# Tuning a minibinder against a CP4-6 prophage protein

The starting design is a 74-residue minibinder that lays its third and fourth helices against a mostly loop-built surface of a CP4-6 prophage protein from Enterobacterales.

Target: MRLPHCILTAAILVFASTAHALPNMWTSGFGQGVTEYLITSPEKVVFNLNCTGNPDEQNILQHSVYLTLPDGTSVNSSNDGTEITVVIDNSQYQLPSFLGWRNGDNAWVSFINALAQAATFDVYVNDNKVGTFSPGLKNTQKELSDLSGCRTIHYSD

Starting binder: DEEFLRFLRRLLAMGGAEAAEQIPPDAHRRLVRIYRRARREGDYDLMREVVEIMDAAADLFEENGLKFGSDDQQ

Co-folded model of the target and the binder:
Amino acid sequence: MRLPHCILTAAILVFASTAHALPNMWTSGFGQGVTEYLITSPEKVVFNLNCTGNPDEQNILQHSVYLTLPDGTSVNSSNDGTEITVVIDNSQYQLPSFLGWRNGDNAWVSFINALAQAATFDVYVNDNKVGTFSPGLKNTQKELSDLSGCRTIHYSD
Amino acid sequence: DEEFLRFLRRLLAMGGAEAAEQIPPDAHRRLVRIYRRARREGDYDLMREVVEIMDAAADLFEENGLKFGSDDQQ
């Protein structure tokens, strides 16, 4: 076996893939104008709230939710054929497919306001429950205390 | 899709409770599908047209005590 230069590359890939292992704990990061809020369920579903400062071609900030399922499949709230619903307490929040129109923006704002106060929430994709996330109120209030960068473009100007 | 959008624009131009009643119950779902297809194809003019129609429909419904784009329509 000849692997003189492959060891470093393999080590980098392994470390990158294990950096996100704590379940039910919000973490966040910022890069290239995007703030990501991440939480992993005990079943290894990753929920990513993506709040962008980078407008699309229509000059709209298209915030979204990404899910990574345990099999590695990626699901995005803006993709065709995909409906993501978040259930907080007894209220259902069907995530809008796109922002930049009045009721879609209002639905998004209602969702992020509820999420910022959620001790637990369930996530459904096309009516199939994919995970339950239980960060608790303390972690939620600490990590989601300021979602001003996640609001719709109508309030940014 | 063009005939549907033209039909909606005609209703929205008329306005009033009668226009709101004639907007099909699945109009929001159909407009979302058109928007998604336009985005996939890079048809930015069609994306803008759909958004304009959706905003006008939201205004028309609110004027008549309704909410456009809700399963409950409240």
């Amino acid at each position: 076996m000849r692997l003189p230069h492959c060891i470093l590359t393999a080590a980098i890939l392994v470390f990158a893939s294990t950096a996100h292992a704590l379940p039910n704990m919000w973490t966040s990061g910022f890069g290239q104008g995007v703030t990501e809020y991440l939480i992993t369920s005990p079943e290894k579903v990753v929920f990513n709230l993506n709040c962008t400062g980078n407008p699309d071609e229509q000059n709209i900030l298209q915030h979204s939710v990404y899910l990574t399922l345990p099999d590695g499949t990626s699901v995005n709230s803006s993709n065709d054929g995909t409906e993501i619903t978040v259930v907080i307490d007894n209220s259902q929040y069907q995530l809008p497919s796109f922002l930049g129109w009045r009721n879609g923006d209002n639905a998004w704002v209602s969702f992020i306001n509820a999420l910022a106060q959620a001790a637990t929430f369930d996530v459904y994709v096309n009516d199939n429950k994919v995970g339950t996330f239980s960060p608790g109120l303390k972690n939620t209030q600490k990590e989601l205390s300021d979602l001003s960068g996640c609001r719709t473009i109508h309030y940014s100007d | 899709d063009e005939e549907f959008l033209r039909f909606l624009r005609r209703l929205l131009a008329m306005g009033g409770a009668e226009a709101a009643e004639q907007i099909p119950p699945d109009a929001h779902r159909r407009l979302v599908r058109i928007y998604r297809r336009a985005r996939r194809e890079g048809d930015y003019d069609l994306m803008r047209e759909v958004v304009e129609i959706m905003d006008a429909a939201a205004d028309l419904f609110e004027e008549n005590g309704l909410k456009f784009g809700s399963d409950d329509q409240q």

Binder H28, V32, Y35, M54, D55 and F68 gather around two target aromatics, F98 and W101. Salt bridges accompany them: binder R36 and R40 pair with target D80, and binder D59 and E62 with target R102.

Every structure and binding outcome here is computed, not measured. Each mutant is built from, and compared with, the best design so far, called the reference. Mutated positions always belong to the binder.

## 1. Positions 35 and 58

Problem: Y35 rests on target F98, while A58 grazes target W101, R102 and N103. With Y to I at position 35 and A to E at position 58, is predicted binding stronger or weaker?

Solution: Far weaker, with no reliable placement on the target. Losing an aromatic ring or crowding in a charge could each be responsible. The starting design remains the reference.

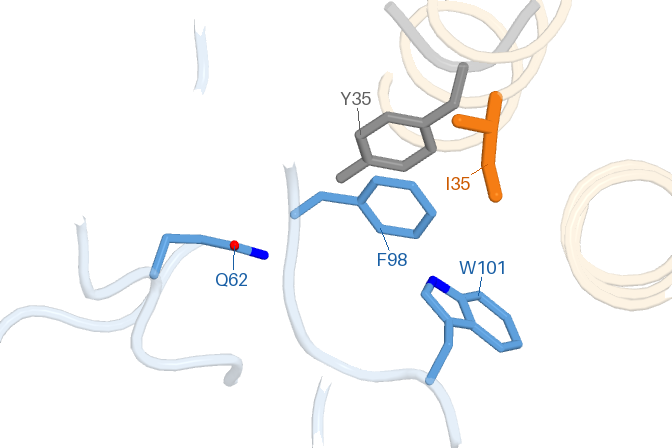
Y to I at position 35 near target Q62, F98 and W101, with the old side chain gray, the new one orange and target residues blue. Each close-up shows one of several predicted models, with close polar atoms joined by dashes; the text goes by what most predictions agree on, which may be fewer bonds.

## 2. Positions 48 and 58

Problem: R48 hydrogen-bonds to target Q58, and A58 skims target residues 101 to 103. Do R to N at position 48 and A to L at position 58 weaken or strengthen the modelled grip?

Solution: They weaken it greatly, leaving the binding geometry uncertain. Asparagine may be too short to reach its partner, or leucine too bulky to fit.

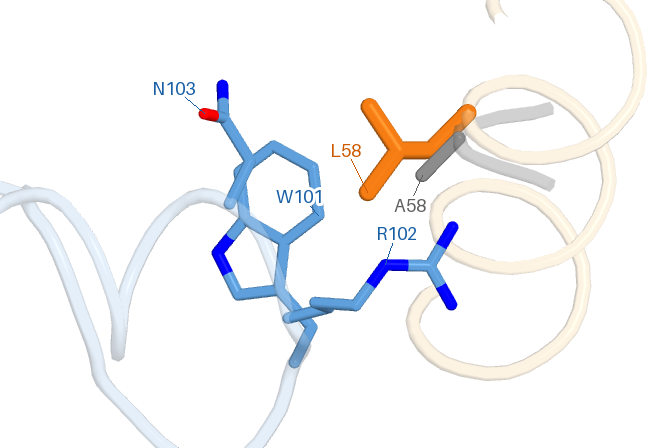
A to L at position 58, with target W101, R102 and N103.

## 3. Positions 28 and 36

Problem: In helix 3, H28 leans on target W101, while R36 salt-bridges target D80 and hydrogen-bonds to target S97. If we make H to E at position 28 and R to H at position 36, do we lose predicted affinity?

Solution: No, we gain it, and this mutant becomes the reference. E28 still meets target W101, and H36 sits against target D80 and S97, keeping the hydrogen bond. Positions 36 and 40 both lose their salt bridges, so histidine's compact fit may compensate, though either mutation could supply the gain.

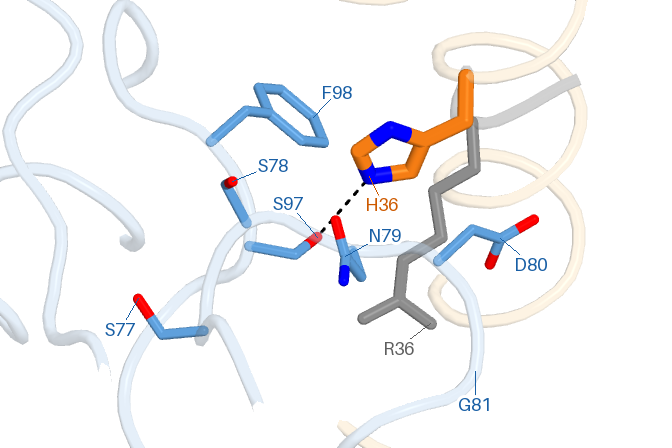
R to H at position 36, with target residues including D80, S97 and F98.

## 4. Positions 28 and 32

Problem: E28 contacts target W101, and V32 contacts target F98. Do E to L at position 28 and V to L at position 32 compromise predicted recognition?

Solution: Yes, severely. Both leucines keep the same aromatic partners, so the contacts do not explain the drop.

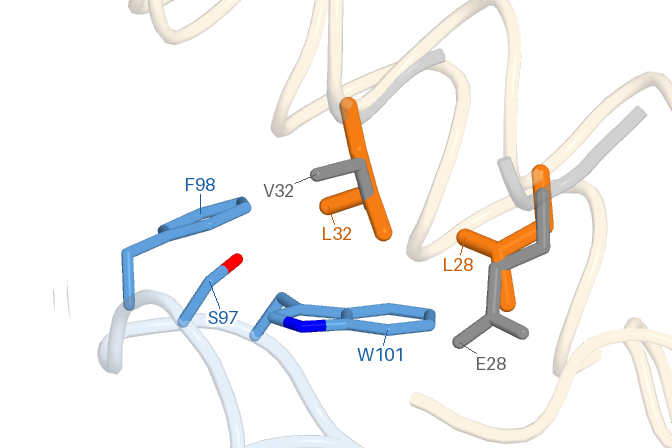
V to L at position 32 and E to L at position 28, with target S97, F98 and W101.

## 5. Position 54

Problem: M54, in helix 4, nestles against target F98 and W101. Which word fits predicted binding after M to Y at position 54: stronger or weaker?

Solution: Weaker, by a wide margin, and no trustworthy bound arrangement emerges. Flexible methionine probably adapts to the two rings in a way that rigid tyrosine cannot.

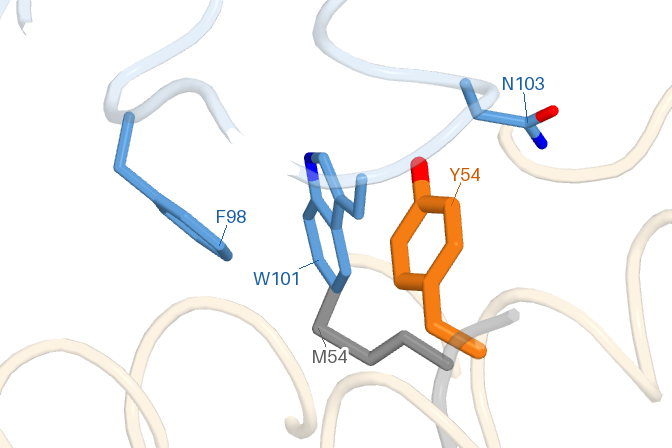
M to Y at position 54, with target F98, W101 and N103.

## 6. Positions 28 and 35

Problem: E28 lies against target W101, and Y35 against target F98. Do E to L at position 28 and Y to I at position 35 loosen or tighten the computed grip?

Solution: They loosen it sharply. Both new residues retain their partners, but binder V32 loses contact with target F98, hinting at disturbed packing. Each mutation also appears in an earlier poor mutant, though never alone.

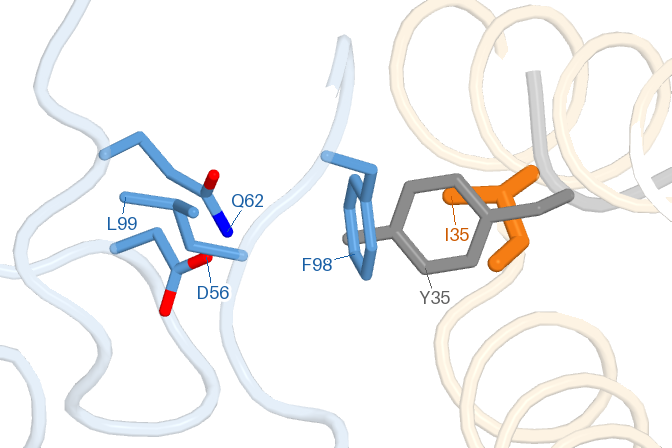
Y to I at position 35, with target D56, Q62, F98 and L99.

## 7. Positions 33 and 68

Problem: R33 brushes target D80. Loop residue F68 rests on target W101, and its backbone hydrogen-bonds to target N103. Do R to H at position 33 and F to W at position 68 cost predicted affinity?

Solution: No, it stays about level, and the reference stands. H33 gains a hydrogen bond to target D80. W68 keeps the ring contact but drops the backbone bond, and binder H36 loses its packing against target S97. Gains and losses may cancel.

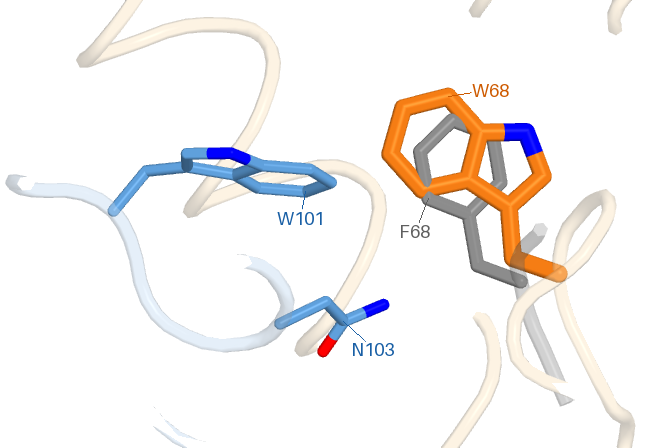
F to W at position 68, with target W101 and N103.

## 8. Position 23

Problem: I23 sits in a loop and makes no lasting contact with the target. Does I to F at position 23 compromise modelled recognition?

Solution: No, recognition is predicted to improve, and F23 joins the reference. It has no stable target partner either, so contacts offer no explanation. The ring might help support the binder's own fold.

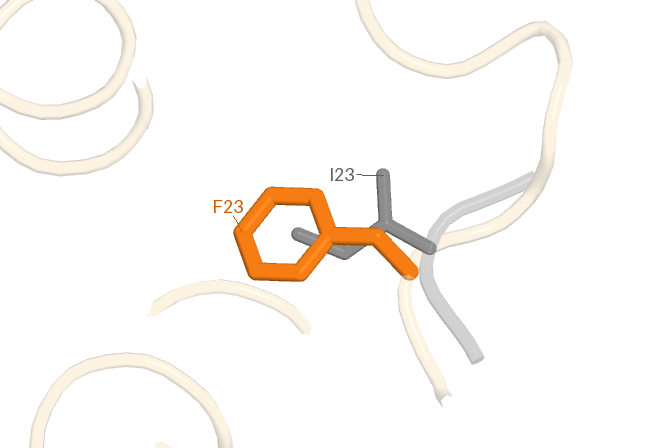
I to F at position 23, with no target residue close enough to draw.

## 9. Position 58

Problem: A58, in helix 4, only just reaches target R102 and N103. After A to Q at position 58, is computed binding stronger or weaker?

Solution: Much weaker. Q58 presses against both residues and hydrogen-bonds to target N103, yet binder F68 loses its contact with target W101. Together with the glutamate and leucine mutants, this suggests that larger side chains here crowd the interface, even when they add bonds.

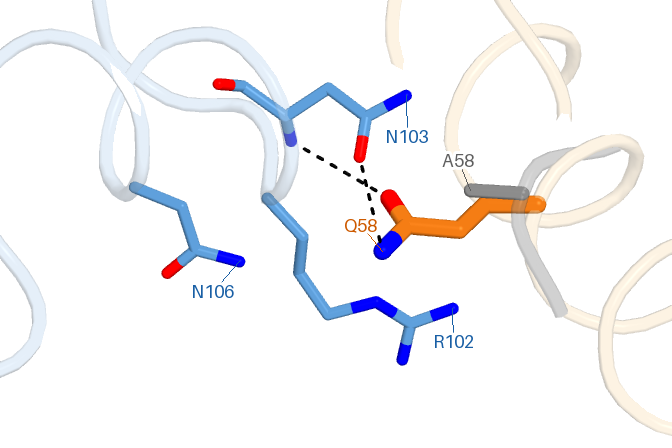
A to Q at position 58, with target R102, N103 and N106.

## 10. Position 62

Problem: E62, in helix 4, lies along target R102 and forms a salt bridge with it. Does E to D at position 62 weaken or strengthen the predicted grip?

Solution: Neither; it is essentially unchanged, and E62 stays. D62 gives up the packing but preserves the bridge, suggesting that charge matters more than length.

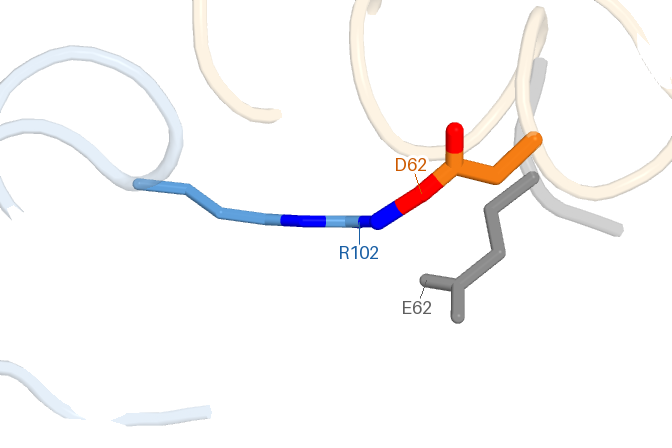
E to D at position 62, with target R102.

## 11. Positions 28 and 36

Problem: E28 touches target W101, while H36 meets target D80 and S97. If we make E to Y at position 28 and H to R at position 36, do we lose modelled affinity?

Solution: Yes, it falls. Y28 keeps target W101, and R36 restores its salt bridge while adding hydrogen bonds to the backbone of target S78 and N79. These richer contacts do not explain the loss, which could come from either mutation.

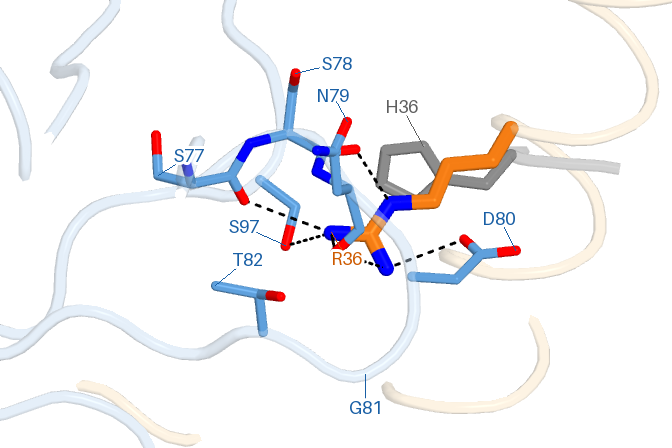
H to R at position 36, with target residues including S78, N79, D80 and S97.

## 12. Positions 62 and 68

Problem: E62 pairs with target R102, and F68 engages target W101 and N103. Do E to K at position 62 and F to Y at position 68 compromise predicted recognition?

Solution: Yes, badly. K62 has no settled partner, and Y68 keeps target W101 but loses the backbone hydrogen bond. Placing a positive charge near the target's arginine is a likely cause, although tyrosine may contribute.

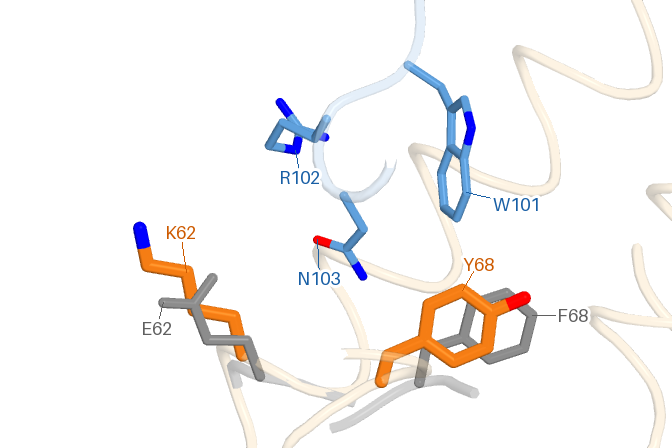
F to Y at position 68 and E to K at position 62, with target W101, R102 and N103.

## 13. Positions 36 and 54

Problem: H36 contacts target D80 and S97, and M54 spans target F98 and W101. With H to M at position 36 and M to R at position 54, is expected binding stronger or weaker?

Solution: Far weaker, and the binder cannot be placed with confidence. Arginine probably brings an unwelcome charge into a hydrophobic patch, while methionine is a poor substitute for histidine's hydrogen bonding.

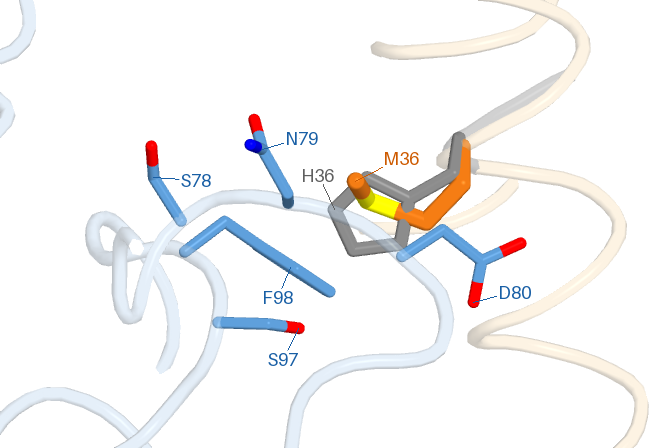
H to M at position 36, laid onto the earlier design's pose, with target residues including D80, S97 and F98.

## 14. Positions 48 and 62

Problem: R48 now only grazes target Q58, while E62 salt-bridges target R102. Do R to Y at position 48 and E to S at position 62 weaken or strengthen the modelled grip?

Solution: They weaken it. Y48 remains marginal, and S62 holds no persistent contact. The missing salt bridge is the likelier cause, though it is not isolated.

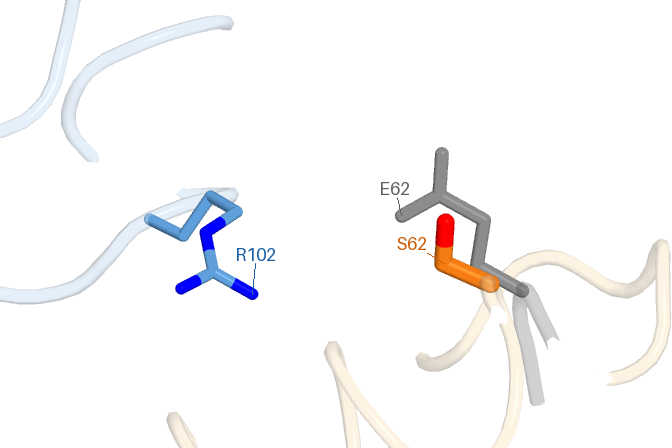
E to S at position 62, with target R102.

## 15. Position 26

Problem: Loop residue D26 has no regular partner on the target. If we make D to N at position 26, do we lose predicted affinity?

Solution: No, it is roughly kept, and the reference is unchanged. N26 is similarly unengaged, so this charge appears to matter little.

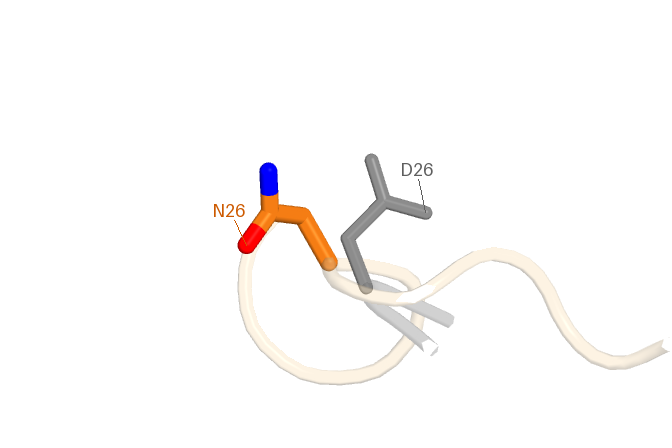
D to N at position 26, with no target residue near enough to show.

## 16. Positions 51 and 59

Problem: In helix 4, V51 skims target F98, G100 and W101, and D59 salt-bridges target R102. Do V to L at position 51 and D to A at position 59 compromise computed recognition?

Solution: No, it improves, making this the reference. L51 settles against target F98 and W101, and binder Y44 gains a backbone hydrogen bond to target Q58. A59 merely brushes target R102. Fuller hydrophobic packing plausibly outweighs the lost bridge, but neither mutation is tested alone.

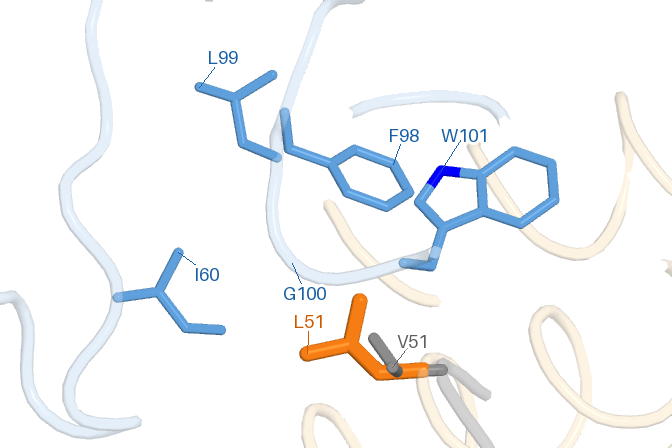
V to L at position 51, with target residues including F98, G100 and W101.

## What this target wants

The best design is mutant 16, which carries F23, E28, H36, L51 and A59. It is predicted to bind far better than the start, with a confidently modelled interface.

Final binder: DEEFLRFLRRLLAMGGAEAAEQFPPDAERRLVRIYHRARREGDYDLMREVLEIMDAAAALFEENGLKFGSDDQQ

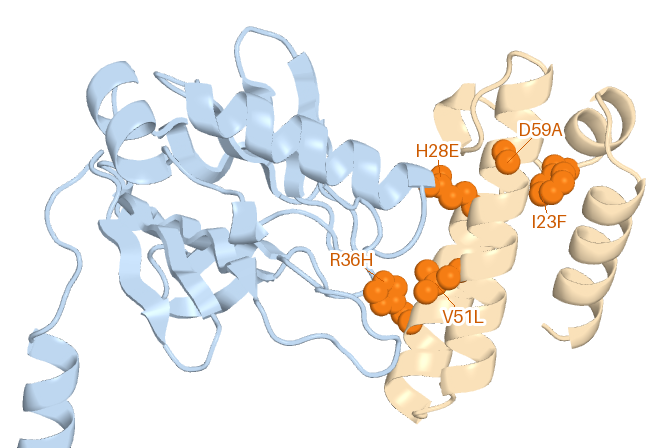
The final complex, with the target pale blue, the binder pale orange and side chains that differ from the start as orange spheres.

The predictions favor a close-fitting hydrophobic surface around target F98 and W101, built from binder V32, Y35, L51, flexible M54 and an aromatic at position 68. Position 58 does best as small alanine.

Around that core, they favor an acid at position 62 facing target R102, whereas the acid at position 59 appears dispensable alongside L51. They also prefer binder E28 and H36 as a pair, and phenylalanine at position 23, outside the contact surface.

The predictions argue against enlarging position 58 or putting tyrosine at 54. Less certainly, because the evidence comes from paired mutations, they disfavor arginine at 54, leucine at 28, isoleucine at 35 and losing the negative charge at 62.